# A nanobody against a RES domain protein, one round of substitutions at a time

The surface covered by this nanobody lay on a RES domain-containing protein from Mycobacteriales. It comprised a patch of strand residues, an aspartate-rich stretch running into a loop, and a helical face that mixed nonpolar and charged side chains. Nothing was measured in a laboratory: every structure was computed, and each effect was judged from the predicted interface.

Target sequence: MPLPAGTELWRIHHEIYAANAMNPTPRPTIPGGARFDSLTGDYAYIYLGDSPEAAVAETLCRDLAVTARPRLVPRARISGRVLSRLTVITEMTMIALHGPHLSAVGQDTWLTKSDPSDYVHTRTWAHALFAAAPSADGLVYRCRHNEDRFAWMLATNPTLTIHPALNVDSDDSVPLQSTIGLVLVERMLAHYNATLASTV

Starting nanobody: QVQLVESGGGMVQPGGSLRLSCAASGFTFSRYSMSWVRRAPGKGPEWVSDIIWYEGLTWYADSVKGRFTISRDNAKNTLYLQMNSLKPEDTALYYCARRIHTEENGYKHWGQGTQVTVSS

Backbone model:
């Protein structure tokens, strides 16, 4: 499945890293890390959403319980964090993990929706999928907390610190603790029946 | 080449109305927050209103709340300012500007301005 040049993608990331900075860290164990991190460091990885709401779902809401009750996001989750827009400048090829494609690879929604306790197993699947499709540049799947939105995991040679197909303009960034950033965070969290925890 | 071109200014009596337009080109208009800023004779720039790229959220200076309405048409790459109940103190050169959010009062590009004069 192609990811065309000109596509806008969104990421919440720590201000000390560029928005297109790749993560090379091996994640052989839990807790810590994300669903498709490299177990061995054989690839560097970056996670992106198709929208600001997807970026929020995949970062600030990732660990929220599946419940009808309003959920609180710790304020530490936005400390030093920035919402950035990135533009794809080179077409990439994705392994699709949604709709009929998920069934075609021999999986169900467990692969894309399971909680962090399963991440060693979902990371094992990511390695197997890339071994079966060595020309693939990443994975595309539905957000765990937002079925209307897509998330992307892009994988590169682990020696690359910056993704060469992602362009960043600093004008496209919003610090989450800024006046406007706090308003945007609360507005986006409200879509998920969540809010920032108050300070007592 | 980013260009912002304001129009719709003119002379109007107190209590009158005007609608300003700002034609944008040279960038993807819908990606950016936009502002109106005005400069009265002998004064520095004064922020008037913002419209944000996310969901069209809007903010207004206290001096214009309830009288002015900022809006945008992303299909036409055009920013608007509807000004009602105009007062002599609204007399100024009105600029359209592209907002950035990495600074509290950050602007990247400016138009040349359109003159609004409110007098009897």
């Amino acid at each position: 499945m192609p990811l065309p040049a000109g596509t806008e993608l969104w990421r919440i990331h720590h201000e000390i890293y560029a928005a297109n900075a790749m993560n090379p860290t091996p994640r052989p164990t839990i807790p810590g890390g994300a669903r498709f991190d490299s177990l061995t460091g054989d690839y560097a990885y970056i996670y992106l959403g198709d929208s600001p709401e997807a970026a929020v779902a995949e970062t600030l809401c990732r660990d929220l319980a599946v419940t009808a009750r309003p959920r609180l996001v710790p304020r530490a989750r936005i400390s030093g964090r920035v919402l950035s827009r990135l533009t794809v400048i080179t077409e990439m090829t994705m392994i699709a993990l949604h709709g009929p494609h998920l069934s075609a690879v021999g999986q169900d929604t467990w692969l894309t929706k399971s909680d962090p306790s399963d991440y060693v197993h979902t990371r094992t699947w990511a390695h197997a999928l890339f071994a079966a499709a060595p020309s693939a540049d990443g994975l595309v799947y539905r957000c765990r907390h937002n079925e209307d939105r897509f998330a992307w995991m892009l994988a590169t040679n682990p020696t690359l610190t910056i993704h060469p197909a992602l362009n960043v303009d600093s004008d496209d960034s919003v610090p989450l603790q800024s006046t406007i950033g706090l308003v945007l965070v609360e507005r986006m969290l409200a879509h998920y029946n969540a809010t920032l925890a108050s300070t007592v | 080449q980013v260009q912002l071109v304001e129009s719709g200014g003119g002379m109007v009596q107190p209590g009158g109305s005007l609608r300003l337009s700002c034609a944008a080109s040279g960038f993807t208009f819908s990606r950016y927050s936009m502002s109106w800023v005005r400069r009265a004779p002998g004064k520095g720039p004064e922020w008037v209103s913002d419209i944000i790229w996310y969901e069209g959220l809007t903010w207004y200076a206290d001096s214009v709340k309830g009288r002015f309405t900022i809006s945008r048409d992303n299909a036409k790459n055009t920013l608007y300012l509807q000004m009602n109940s105009l007062k002599p103190e609204d007399t100024a050169l009105y600029y359209c500007a592209r907002r950035i959010h990495t600074e509290e009062n950050g602007y990247k590009h400016w138009g040349q301005g359109t003159q609004v004069t409110v007098s009897s």

Residues are numbered sequentially along each chain, without an antibody numbering scheme. In the starting model, the binder's CDR1 met the strands at target E8 and R85. CDR2 lay against the helical face around target P52 and R187, and CDR3 followed the target from D171 to I180. Each round began from the best design so far, called the parent sequence.

## Round 1: Y54W

Modeling suggested that, upon the Y54W substitution in CDR2, the binder retained its affinity for the target. Like tyrosine, tryptophan rested against target P52, E53, L184, R187 and M188 and hydrogen-bonded to E53, so another aromatic hydrogen-bond donor apparently suited the site. Lost contacts between binder R31 and target E8, and between binder E55 and target H191, carried no evident cost. The parent sequence was kept.

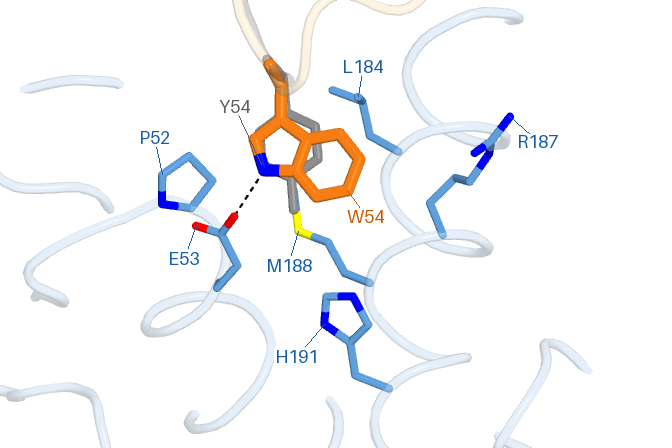
Y54W, with the old side chain in gray, the new one in orange, and target P52, E53, L184, R187, M188 and H191 in blue. The close-ups each come from a single predicted structure, whose polar contacts are dashed; a bond that most other predictions lack is treated as absent in the text.

## Round 2: R31Y and H101W

With R31Y in CDR1 and H101W in CDR3 introduced, the predicted affinity of the binder fell. Tyrosine preserved the backbone hydrogen bond to target R85 but could not replace arginine's salt bridge with target E8. Tryptophan touched target V174 and I180 as histidine had, and binder Y32 gained contact with target D172. The missing charge pair was a plausible cause, although neither substitution was tested alone. Both were discarded.

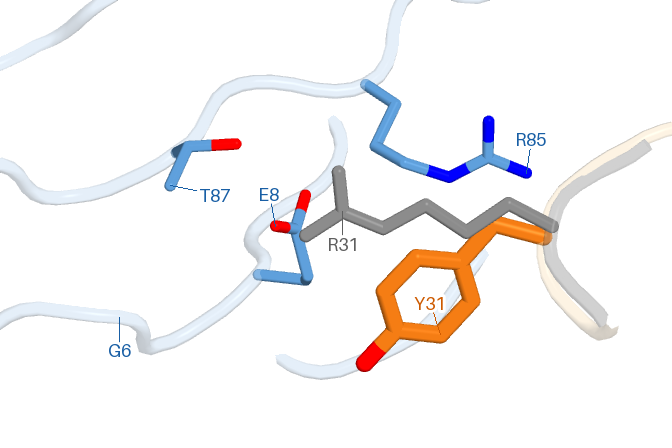
R31Y beside target E8, R85 and T87.

## Round 3: W53I and I100K

Predicted affinity for the variant carrying W53I in CDR2 and I100K in CDR3 dropped sharply. In the parent sequence, W53 had covered target W10 and P52, while I100 had leaned on target D171. The variant could not be placed reliably on the target, so its contacts could not show which substitution was responsible. Neither was carried forward.

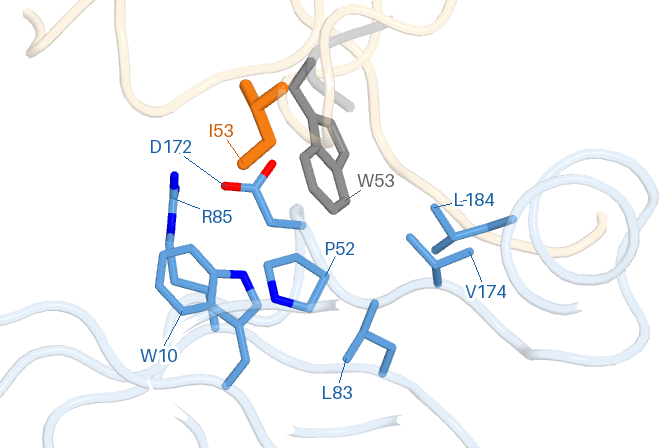
W53I among target W10, P52, L83, V174 and L184.

## Round 4: I100K

Modeling suggested that, with I100K alone, the binder kept about the same affinity. Lysine lay against target D171 as isoleucine had, without forming a salt bridge. Binder E104 gained a hydrogen bond to the backbone of target T179, while binder T102 lost contact with target S173. This result implicated W53I in the preceding loss, probably because isoleucine could not replace the broad indole ring. The parent sequence stood.

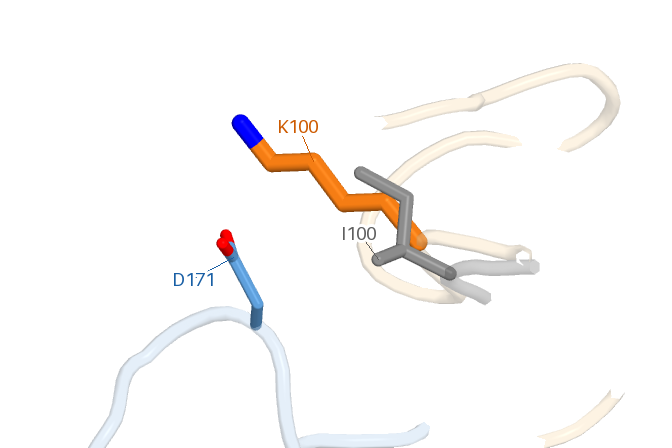
I100K next to target D171.

## Round 5: Y32N and T102A

With Y32N in CDR1 and T102A in CDR3 introduced, the computed affinity for the target rose. Binder residue 32 only grazed the target before and after. At position 102, threonine's packing against target S173 gave way to a hydrogen bond between the two backbones, and binder E104 gained contact with target S178 and a hydrogen bond to the T179 backbone. A smaller side chain may have let the main chains approach, though the gain could be assigned only to the pair. Both entered the parent sequence.

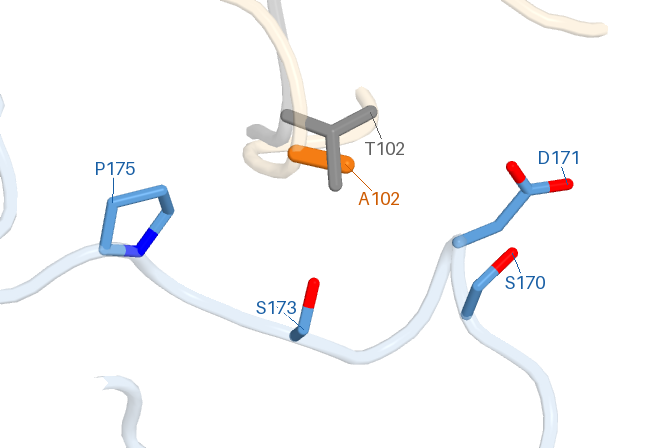
T102A beside target S170, D171, S173 and P175.

## Round 6: Y54F and A102L

Predicted affinity for the Y54F and A102L variant went down steeply. Lacking the hydroxyl, phenylalanine lost the hydrogen bond to target E53, and it no longer touched target R187. Leucine pressed against target S170, S173 and P175, but the backbone hydrogen bond to S173 disappeared, as did the contact of binder E104 with target S178. Each site had thus surrendered a hydrogen bond, and either loss might have mattered. The pair was dropped.

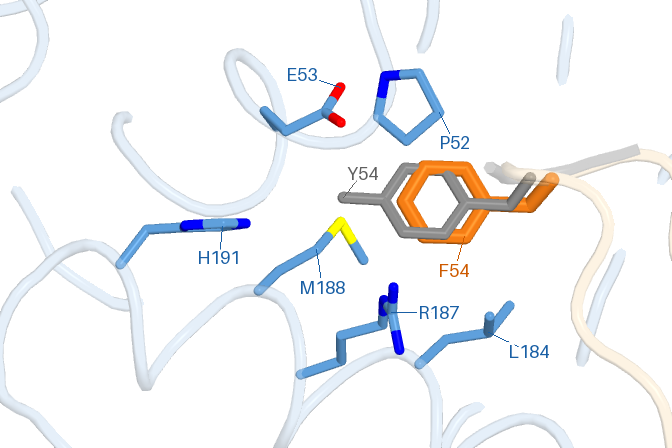
Y54F with target P52, E53, L184, R187 and M188.

## Round 7: R31K and Y54L

Modeling suggested that, upon substitution with R31K and Y54L, the binder lost much of its affinity. No dependable arrangement of the complex emerged. Lysine conserved the charge that had paired with target E8, whereas leucine removed both the ring that had lain on the helical face and the hydroxyl bonded to target E53. Chemistry therefore made Y54L the likelier cause. The parent sequence was unchanged.

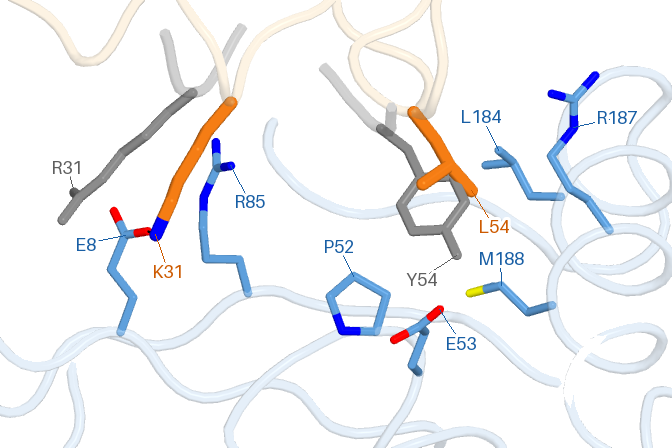
Y54L and R31K with target E8, P52, E53, R85 and R187.

## Round 8: W59L and E103V

With W59L in CDR2 and E103V in CDR3 introduced, the modeled affinity rose. Leucine kept tryptophan's contact with target I180 but not with V183, and binder residue 103 had no persistent partner in either form. Elsewhere, binder Y54 gained a hydrogen bond to target H191 and binder E55 settled against target R187, although binder R31 neared the like-charged target R85. CDR2 may have seated better, but contacts at the substituted positions did not explain the gain. Both substitutions were adopted.

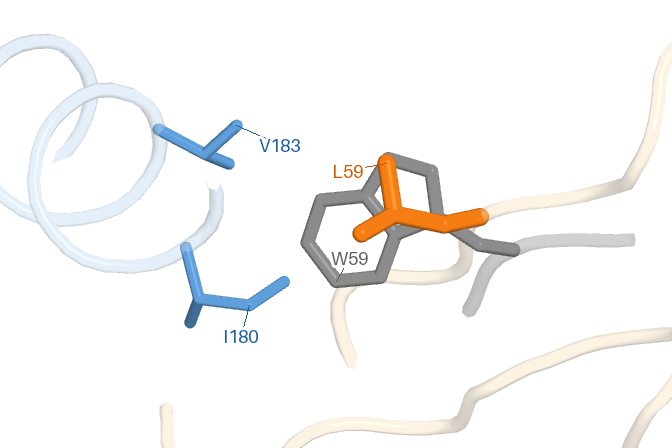
W59L beside target I180 and V183.

## Round 9: A102S

Predicted affinity for the A102S variant stayed about the same. Serine maintained alanine's main-chain hydrogen bond with target S173, which suggested that there was room for a small polar group. Binder L59 lost contact with target I180 without apparent penalty. Alanine remained in the parent sequence.

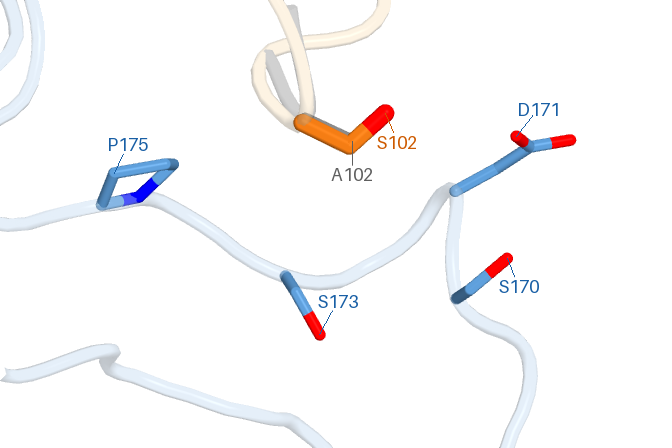
A102S with target S170, D171, S173 and P175.

## Round 10: R31K

Modeling suggested that the binder retained its affinity upon R31K alone. Lysine no longer rested against target R85, but it kept the backbone hydrogen bond to that residue and the salt bridge with target E8. Either positive side chain seemed adequate, which strengthened the case against Y54L in round 7. The parent sequence kept arginine.

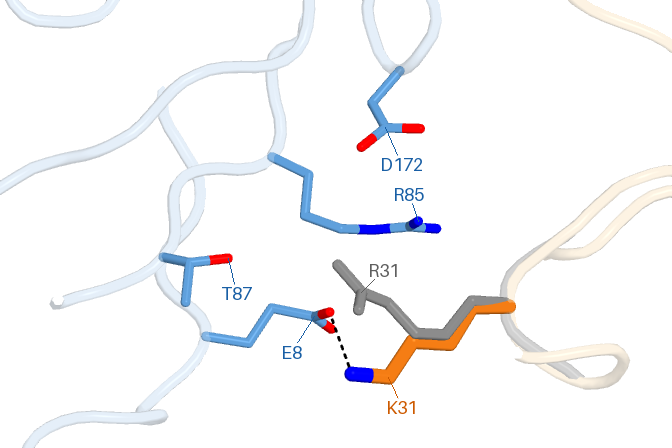
R31K near target E8, R85, T87 and D172.

## Round 11: I100K

With I100K introduced into the current parent sequence, the predicted affinity rose. Where isoleucine had merely touched target D171, lysine now formed a salt bridge, and binder K108 gave up its own bridge to that aspartate. Binder W53 also reached target L83, and binder L57 and L59 met target V183.

The same substitution had formed no salt bridge and made no clear difference in round 4. The changes adopted since then had presumably positioned CDR3 to use the charge. I100K was carried forward.

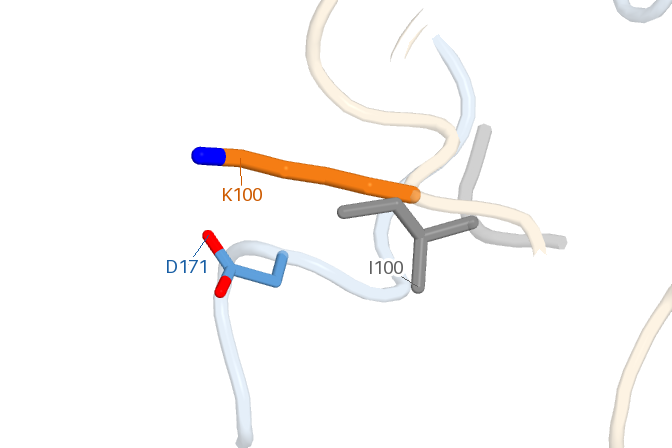
I100K alongside target D171.

## Round 12: E55R and L59A

Predicted affinity for the variant with E55R and L59A, both in CDR2, fell markedly. Glutamate had formed a salt bridge with target R187 and a hydrogen bond to target H191, despite lying near the acidic target E53. Arginine paired with E53 instead, but lost both interactions and approached the positive target R149 and R187. Alanine no longer reached target V183, and binder Y54 lost its hold on target R187 and H191. Charge repulsion and reduced packing could both have contributed, and neither substitution was kept.

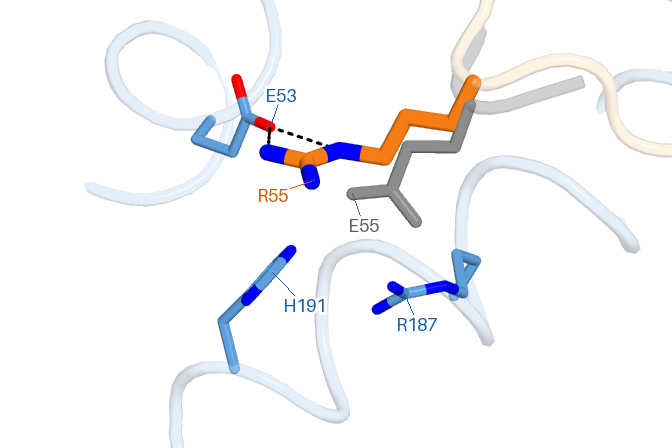
E55R among target E53, R187 and H191.

## Round 13: D50F

Modeling suggested that, upon D50F in CDR2, the binder suffered a large loss of affinity. Aspartate had only brushed target I180, and the variant had no trustworthy placement, so the contacts did not explain the result. A bulky ring at the base of the loop may have disturbed neighboring binder side chains. The parent sequence was retained.

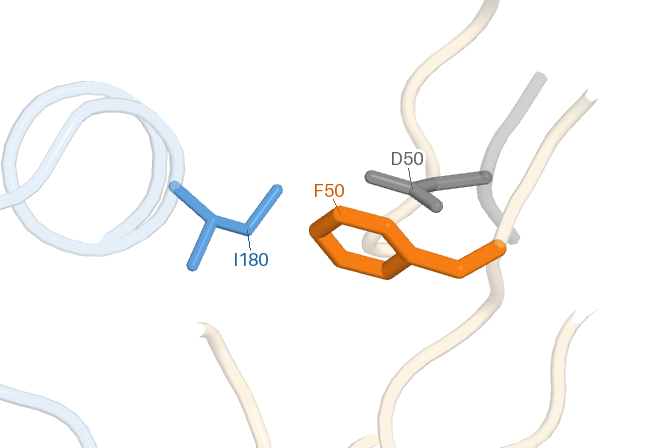
D50F near target I180.

## Round 14: A102S

With A102S introduced into the parent sequence that now carried K100, the computed affinity held steady. Alanine by this stage made backbone hydrogen bonds with both target D171 and S173 and lay against D171. Serine reproduced all of this, as might be expected where recognition depends mainly on the main chain. It was not adopted.

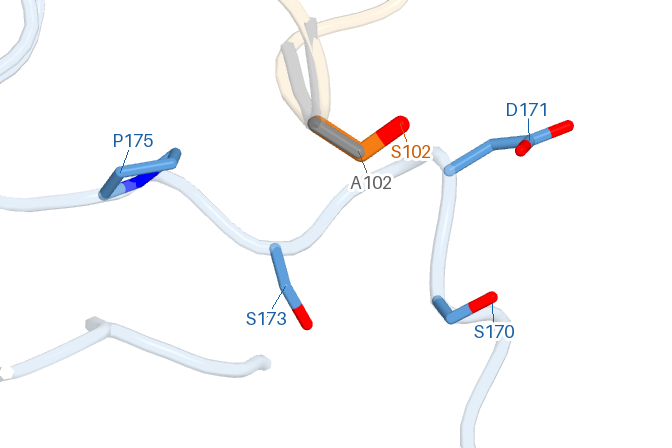
A102S beside target S170, D171, S173 and P175.

## Round 15: A102V

Predicted affinity for the A102V variant went down sharply. The parent sequence had paired backbones with target D171 and S173, but the variant yielded no reliable complex and was discarded. Valine's branched, nonpolar side chain may have obstructed that close approach, consistent with the hydrogen bond lost with leucine. Threonine, similar in shape, had been accommodated in the starting design, so polarity or the surrounding sequence probably mattered as well as size.

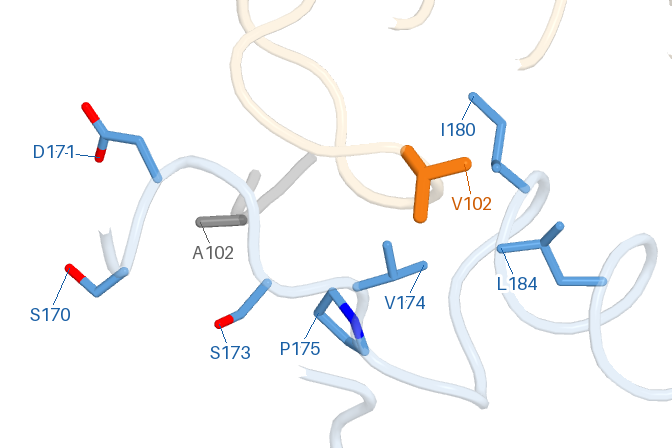
A102V laid onto the pose of the parent sequence, with target S170, D171, S173, V174 and P175.

## Round 16: Y54M and K108H

Modeling suggested that, upon Y54M in CDR2 and K108H in CDR3, the binder lost a great deal of affinity. Methionine lacked the ring and the hydroxyl with which tyrosine had engaged the helical face, including target E53 and H191. Histidine, mostly neutral, was unlikely to sustain lysine's salt bridges with target D169 and D172. The variant's position on the target was uncertain, and the two effects could not be separated. Both substitutions were set aside.

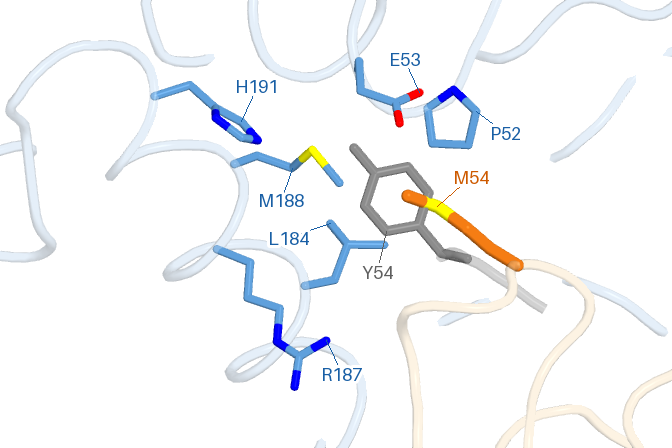
Y54M among target P52, E53, L184, R187, M188 and H191.

## Round 17: K100T and H101F

With K100T and H101F introduced in CDR3, the predicted affinity fell steeply. Threonine exchanged the salt bridge with target D171 for a hydrogen bond to its backbone. Phenylalanine still covered target V174 and I180 but lacked histidine's main-chain hydrogen bond with D171. In CDR2, binder L57 and L59 came away from target V183, and binder E55 lost its packing against target R187, suggesting a disturbance that spread across the interface. The parent sequence stayed as it was.

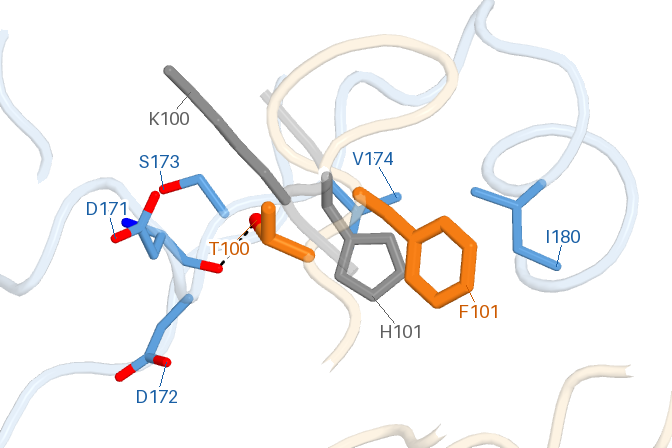
H101F and K100T with target D171, D172, S173, V174 and I180.

## Round 18: H101L

Predicted affinity for the H101L variant was essentially unchanged. Leucine preserved the backbone hydrogen bond with target D171 and the contacts with target V174 and I180, although binder L57 parted from target V183. The imidazole thus appeared dispensable. This cast suspicion on K100T in the previous round, without excluding a poor fit for phenylalanine. Histidine was kept.

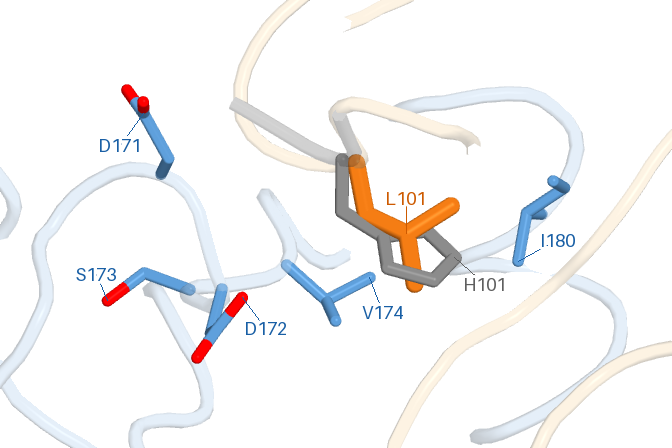
H101L beside target D171, V174 and I180.

## The resulting design

The best design was the parent sequence established in round 11, carrying Y32N, W59L, I100K, T102A and E103V. Its interface was modeled with confidence, and its predicted affinity was far above that of the starting nanobody.

Final sequence: QVQLVESGGGMVQPGGSLRLSCAASGFTFSRNSMSWVRRAPGKGPEWVSDIIWYEGLTLYADSVKGRFTISRDNAKNTLYLQMNSLKPEDTALYYCARRKHAVENGYKHWGQGTQVTVSS

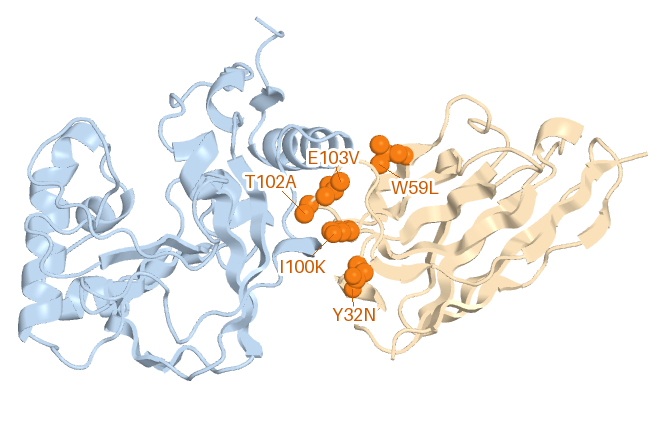
The final complex, with the target in pale blue, the binder in pale orange, and side chains that differ from the start as orange spheres.

## What this target asked of a binder

In CDR2, the predictions favored large aromatic side chains: tryptophan at binder position 53, over target W10, P52 and L83, and tyrosine or tryptophan at 54, able to hydrogen-bond to target E53. Beside them, binder E55 complemented target R187 and H191, and leucines at 57 and 59 covered target V183. In CDR1, either arginine or lysine at 31 served to pair with target E8.

Along the acidic stretch, the predictions favored positive charge and close backbone pairing. Binder K100 helped once it could bridge to target D171, while binder K108 paired with target D169 and D172. Binder position 101 accepted histidine or leucine against target V174 and I180, and position 102 did best with alanine or serine.

The clearest things to avoid in the binder were valine at 102 and phenylalanine at 50, each predicted to be very costly alone. Aliphatic replacements at 53 and 54 were strongly implicated too. Removing the hydroxyl at 54, placing leucine at 102, reversing the charge at 55, and removing the charge at 31, 100 or 108 were disfavored only in paired substitutions, so their individual costs remained uncertain.